Interviewer: One glutamate stands out in this site, on an acidic stretch of helix within reach of all three of our nanobody's binding loops. The target is a YdhG-like domain-containing protein from Alphaproteobacteria.

Target sequence: MGKSQTVEEFLSALSHRRIDDIRALRRILLGVDPGVSERIKWNAPSFCWAGDDRITMRLHPGDRLELILHRGVKTKDASTFRFVDPTGRIEWAAPDRGVVRINDPEADIEELVALAKAWFAATA

Starting nanobody: QVKLQQSGGGLVQPGGSLRLSCAASESIFSRNILGWYRQAPGNQRELVATILPDGFMLYADSVKGRFTISRDNAKNTVYLQMNNLEPGDTAVYYCNLGVRIGRGSRQRYWGQGTQVTVSS

In silico complex, binder last:
Amino acid sequence: MGKSQTVEEFLSALSHRRIDDIRALRRILLGVDPGVSERIKWNAPSFCWAGDDRITMRLHPGDRLELILHRGVKTKDASTFRFVDPTGRIEWAAPDRGVVRINDPEADIEELVALAKAWFAATA
Amino acid sequence: QVKLQQSGGGLVQPGGSLRLSCAASESIFSRNILGWYRQAPGNQRELVATILPDGFMLYADSVKGRFTISRDNAKNTVYLQMNNLEPGDTAVYYCNLGVRIGRGSRQRYWGQGTQVTVSS
């Protein structure tokens, strides 16, 4: 079973009403640090830091566009994990797993960059 | 009231260079988001480059490696250096200033636009 080889191949084949917002968001997240890499995870673009996925898009159902902030697929001890949310926009599912809804990446670029930098640093 | 005055632009052959400038009437660039957008006929306005207060820079994929955004806070001016220009870069270019006016809210100010035409 084949899957998309690159994020660009995935996006080129994607049928999503908000594709331009998705591409803008991708550019922002990749630009946060030269050490950020990308791959497809959970059937969506995922941005990797310190050897594992840390921020992954959620694109379904419909025209959904969200960022899932996480520490990878394996459960980690979160009892001492602390994160000061620079945006106030994270909807927390766990102390180290949250969701951010994206309305307009260009309008939110400063907050998104600050959030991604802080999340990568906290989860390194 | 913030006013943005653009300069530069014009007609250039493929492979050529241009430098766009955008000056503000007030000393507000160091704390605000600056960017360049462009709009070709029949297309939506698109981001070209942006620079944040902390120096983070973001470029559209189509211009990465060829265009450089920079700012001079002492002169209240933002620049776009455009190298190795291609016909596809033909557009009206707009500078943009995003001023925070509340939590999660920005007032955007636009320059008047300047035409860049890349043609043999």

Numbering is sequential along each chain, with no antibody scheme. How do the two meet?

Designer: The structures and effects here come from a structural model, so they are plausible but unverified by experiment. That glutamate is the target's E110. The binder's I33, L52 and P53 rest against it, while R100 and R106 pair with its charge. Nearby, binder F56 and L58 cover a largely nonpolar patch including target I28, G31, V32 and V113.

Interviewer: What happens with T50N in CDR2 and R106K in CDR3?

Designer: Predicted binding is reduced. Binder T50 grazes target I109 and R106 forms a salt bridge with target E110, but the variant has no reliable placement, so neither replacement can be singled out.

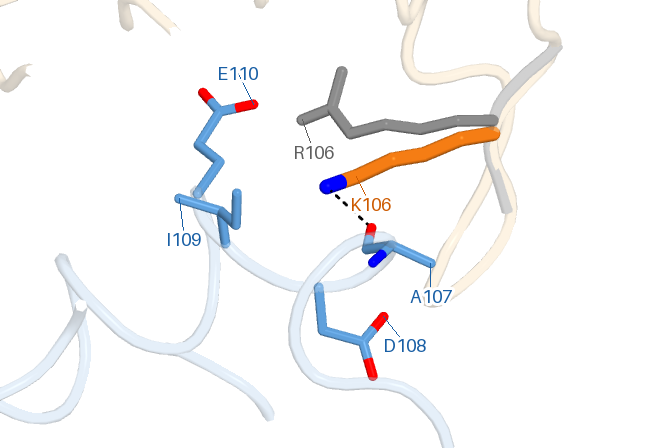
R106K near target A107, D108, I109 and E110, with the old side chain gray, the new one orange and target residues blue. Throughout, dashed lines are the polar contacts of just the one model drawn; the discussion ignores those that don't recur across predictions.

Interviewer: And R106H alone?

Designer: It is predicted to be harmful. Histidine is shorter and mostly neutral, so it may be unable to take over the bridge to target E110, though the pose is too uncertain to tell.

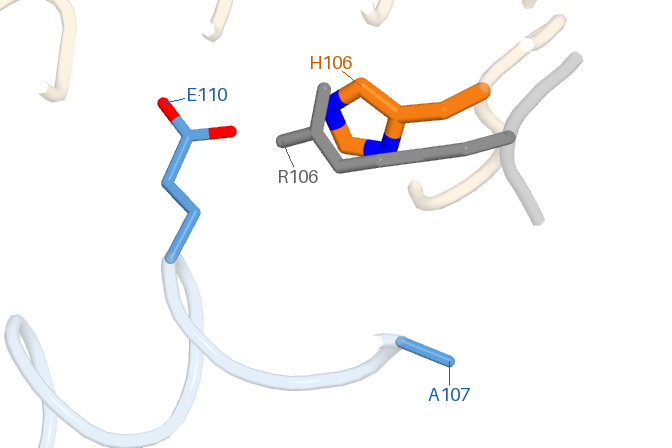
R106H laid onto the earlier pose, near target A107 and E110.

Interviewer: What about L52I, in CDR2?

Designer: Predicted binding is improved, making this the current lead. Isoleucine keeps leucine's contacts with target E110 and V113 and adds I109. Branching closer to the backbone may suit this helix surface.

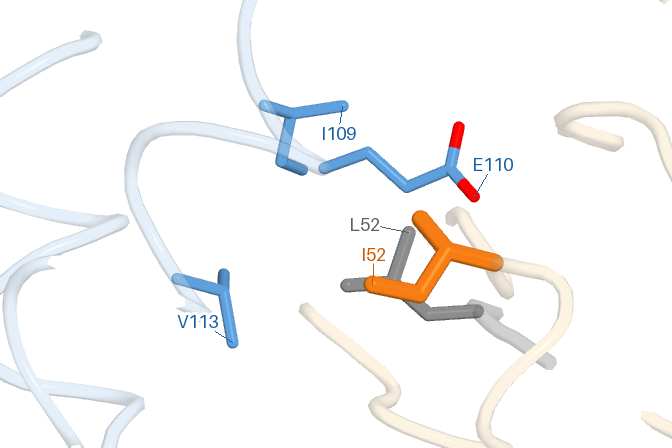
L52I beside target I109, E110 and V113.

Interviewer: How do P53M in CDR2 and R108S in CDR3 fare?

Designer: The variant is far less likely to bind, by the model, which cannot place it with confidence. Binder P53 sits against target E110, while R108 only brushes E106 and A107. Losing proline's rigidity or arginine's charge could each contribute.

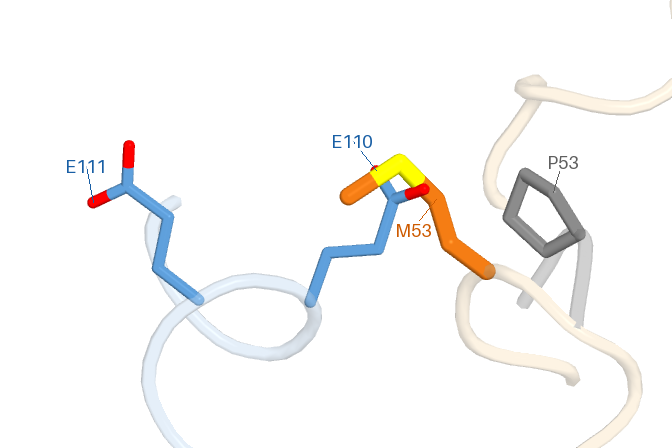
P53M laid onto the earlier pose, near target E110 and E111.

Interviewer: What does I52T do?

Designer: It is predicted to be harmless, but no advance, so isoleucine stays. Threonine, branched in the same way, holds target I109 and E110 but gives up V113. Binder D54 loses its salt bridge to target K117, while the backbone of binder G104 gains a hydrogen bond to target D108.

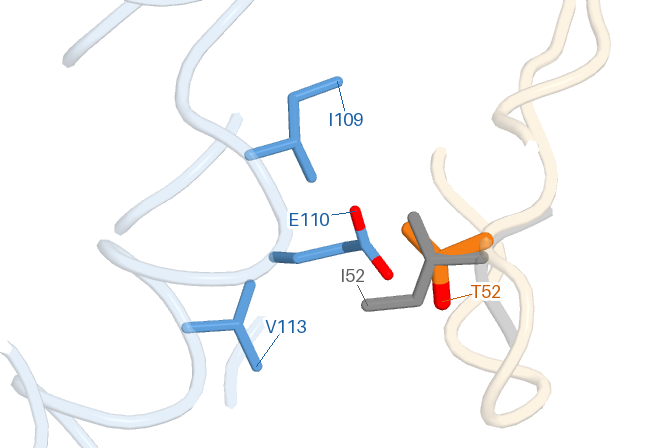
I52T beside target I109, E110 and V113.

Interviewer: And G98I, at the base of CDR3?

Designer: That is predicted to strengthen binding and joins the current lead. Glycine makes no lasting contact, whereas isoleucine reaches target A107, plausibly filling space beside its small methyl group. The interface also shifts. Binder Y37 meets target E106, binder R108 pairs with target D104, and binder R106 switches its bridge from target E110 to D108. Binder I52 and D54 let go of target V113 and K117.

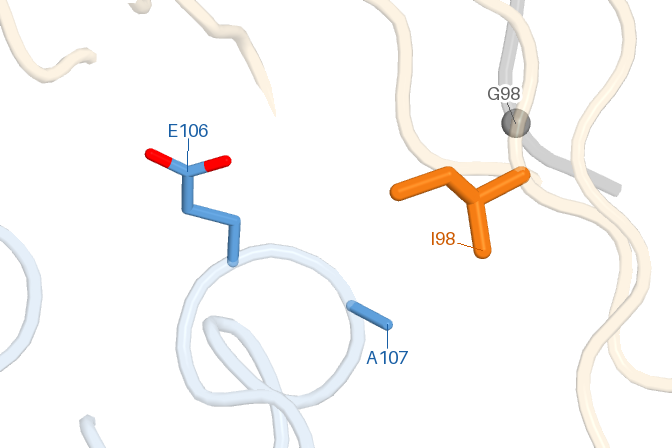
G98I near target E106 and A107.

Interviewer: What follows from F56T in CDR2?

Designer: Predicted binding is reduced. Phenylalanine spans target G31, I109 and V113; threonine keeps only V113 and adds a hydrogen bond to K117. Binder L58 moves from target R27 toward G31. Since glycine has no side chain, a broad ring may cover that spot in a way that new polar contacts cannot make up for.

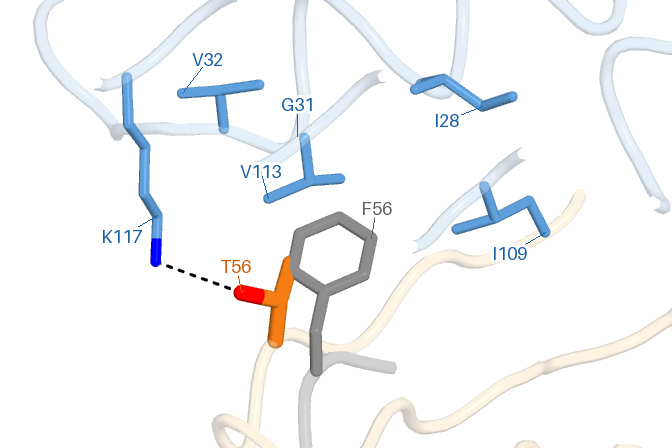
F56T among target I28, G31, V32, I109, V113 and K117.

Interviewer: And F56L together with I98M?

Designer: The pair is predicted to weaken binding. Leucine also holds only target V113, and binder L58 again leaves target R27. Methionine keeps target A107 and adds E106. This fits a preference for the ring, but the two effects cannot be separated.

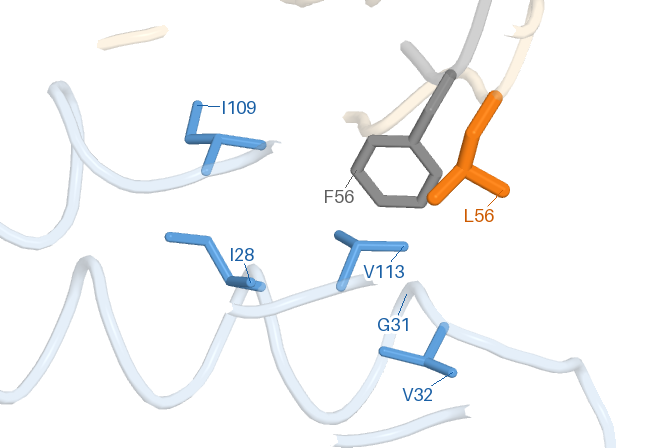
F56L among target I28, G31, V32, I109 and V113.

Interviewer: What about I52K?

Designer: It is predicted to be very harmful, leaving no dependable pose. Isoleucine lies against target I109 and E110. Despite that nearby acid, a long, charged side chain probably fits poorly where compact, uncharged ones are accepted.

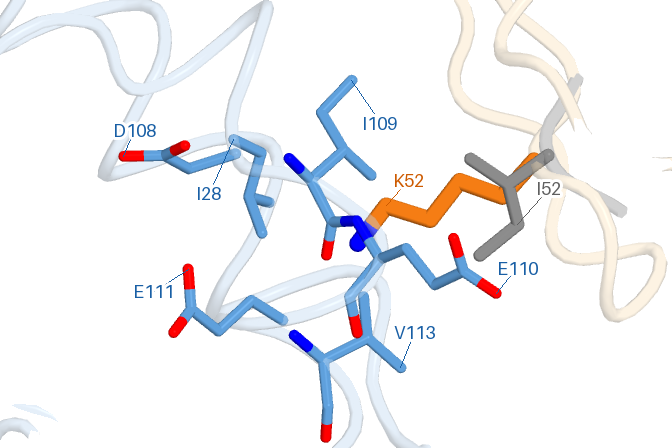
I52K laid onto the earlier pose, near target I28, D108, I109, E110, E111 and V113.

Interviewer: How does L58I, in CDR2, turn out?

Designer: Predicted binding is sharply reduced, and the docking becomes uncertain. Leucine nestles against target R27 and I28. Isoleucine is just as oily, so shape is the likely issue: the replacement that suits position 52 does not transfer here.

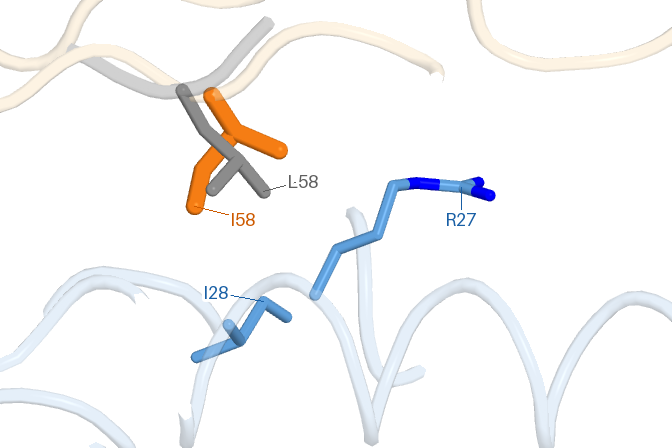
L58I beside target R27 and I28.

Interviewer: What happens with R103P and R106H, both in CDR3?

Designer: The variant is more likely to bind, by the model, and becomes the current lead. Binder R103 has no steady partner, while proline settles against target R89. Histidine gives up arginine's bridges to target D108 and E111, but touches A107 and D108, keeps the hydrogen bond to A107's backbone, and removes a positive charge from beside R89. Relieving that repulsion may help. However, R106H alone is predicted to be harmful in the starting design, so its value seems to depend on context, and neither replacement gets sole credit.

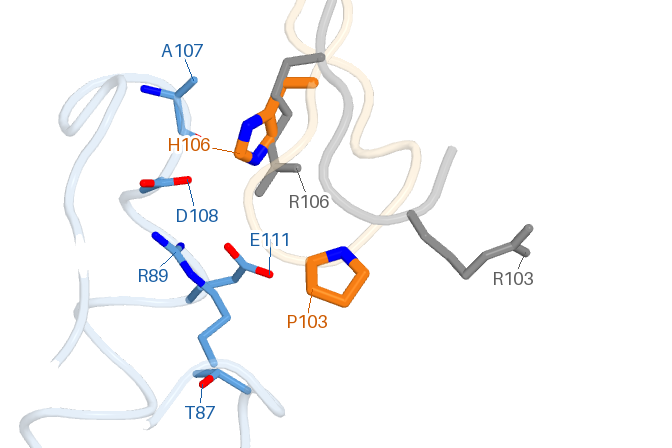
R106H and R103P near target T87, R89, A107, D108 and E111.

Interviewer: And D54E, in CDR2?

Designer: It is predicted to weaken binding. Aspartate has no stable contact in the current lead, whereas the longer glutamate reaches target E110, where the negative charges probably repel.

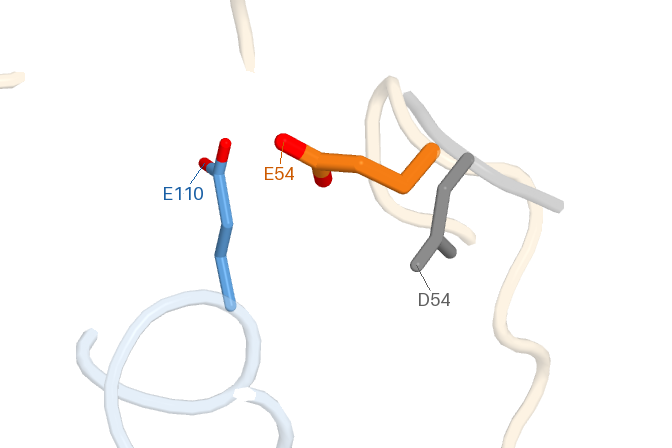
D54E near target E110.

Interviewer: What about I33Y in CDR1 with P53H?

Designer: Predicted binding is reduced. Isoleucine only skims target A107 and E110, while tyrosine hydrogen-bonds to the backbone at E106, A107 and I109. Histidine keeps proline's contact with target E110 and adds a hydrogen bond. These gains don't explain the outcome, and extra hydrogen bonds evidently guarantee nothing.

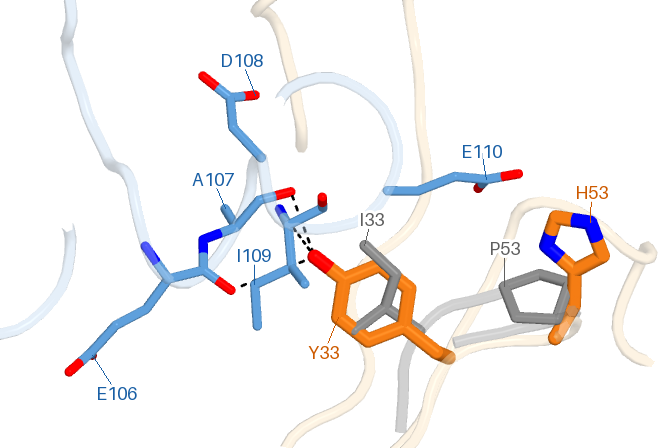
I33Y and P53H near target E106, A107, D108, I109 and E110.

Interviewer: How do I98L and H106I fare?

Designer: Together they are predicted to be strongly harmful. Leucine still meets target A107, but isoleucine at 106 hardly reaches it, losing histidine's backbone hydrogen bond and its contact with D108. Binder R108 also parts from target D104. A nonpolar side chain may suit this acidic edge badly, though I98L could share the blame.

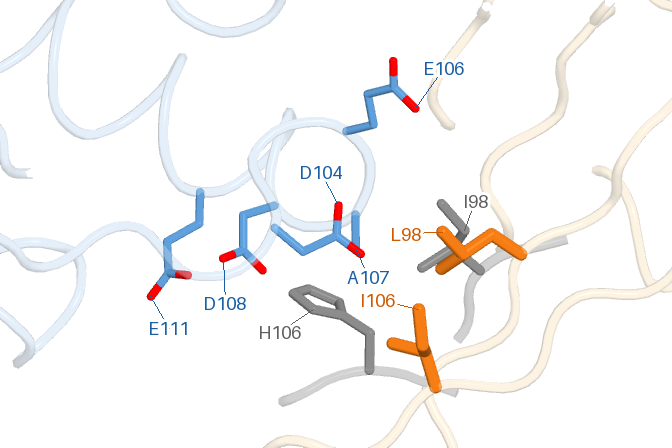
H106I and I98L near target D104, E106, A107, D108 and E111.

Interviewer: And I28V, in the binder's CDR1?

Designer: Predicted binding is essentially unchanged. Neither side chain keeps contact with the target, and the current lead stays.

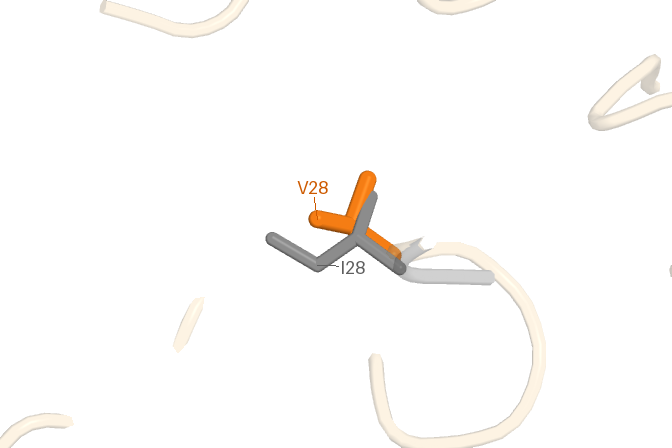
Binder I28V, with no target residue close enough to draw.

Interviewer: What does H106K do?

Designer: It is predicted to be harmless, with no clear gain, so histidine remains. Lysine still touches target A107 and trades the backbone hydrogen bond for salt bridges to D108 and E111, while binder R100 loses its packing against target E111. The changes appear to offset each other.

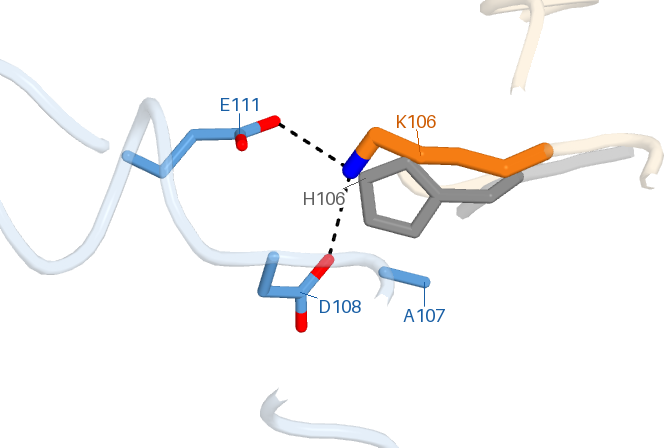
H106K near target A107, D108 and E111.

Interviewer: And I33T?

Designer: It is predicted to be helpful and is carried forward. Isoleucine grazes target A107 and E110, threonine only E110, and binder I52 regains target V113. A smaller neighbor may let CDR2 settle better, but the contacts offer only a thin explanation.

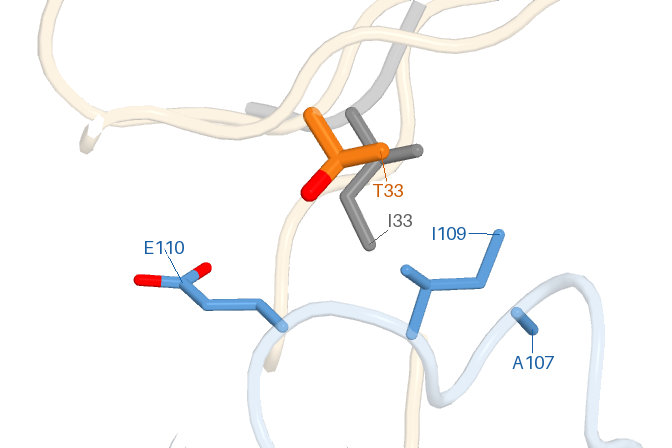
I33T near target A107, I109 and E110.

Interviewer: Which design comes out best overall?

Designer: That one, carrying I33T, L52I, G98I, R103P and R106H. Its predicted binding is greatly improved over the start, and the model is confident of its interface.

Final sequence: QVKLQQSGGGLVQPGGSLRLSCAASESIFSRNTLGWYRQAPGNQRELVATIIPDGFMLYADSVKGRFTISRDNAKNTVYLQMNNLEPGDTAVYYCNLIVRIGPGSHQRYWGQGTQVTVSS

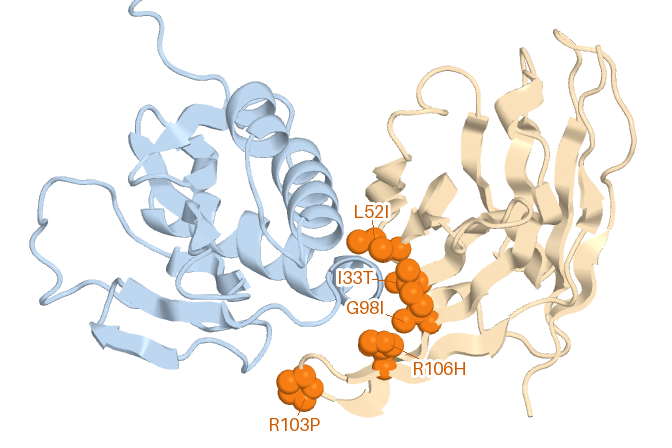
The final complex, with the target pale blue, the binder pale orange and side chains that differ from the start as orange spheres.

Interviewer: So what does this target want from a binder?

Designer: The predictions favor closely fitted nonpolar packing with polar contacts around it. CDR2 needs a compact, branched side chain at 52 against target I109 and E110, phenylalanine at 56 over G31, I109 and V113, and leucine at 58 against R27 and I28. Proline is retained at 53, although it is never replaced alone.

In CDR3, they favor isoleucine at 98 on target A107, and proline at 103 combined with histidine or lysine at 106. Binder R100, R108 and D54 form modelled salt bridges with target E111, D104 and K117 respectively, while framework Y37 and L47 meet target E106. In CDR1, a small threonine is preferred at 33.

They argue against lysine at 52, shrinking the ring at 56, isoleucine at 58, and a longer acid at 54 that reaches toward target E110.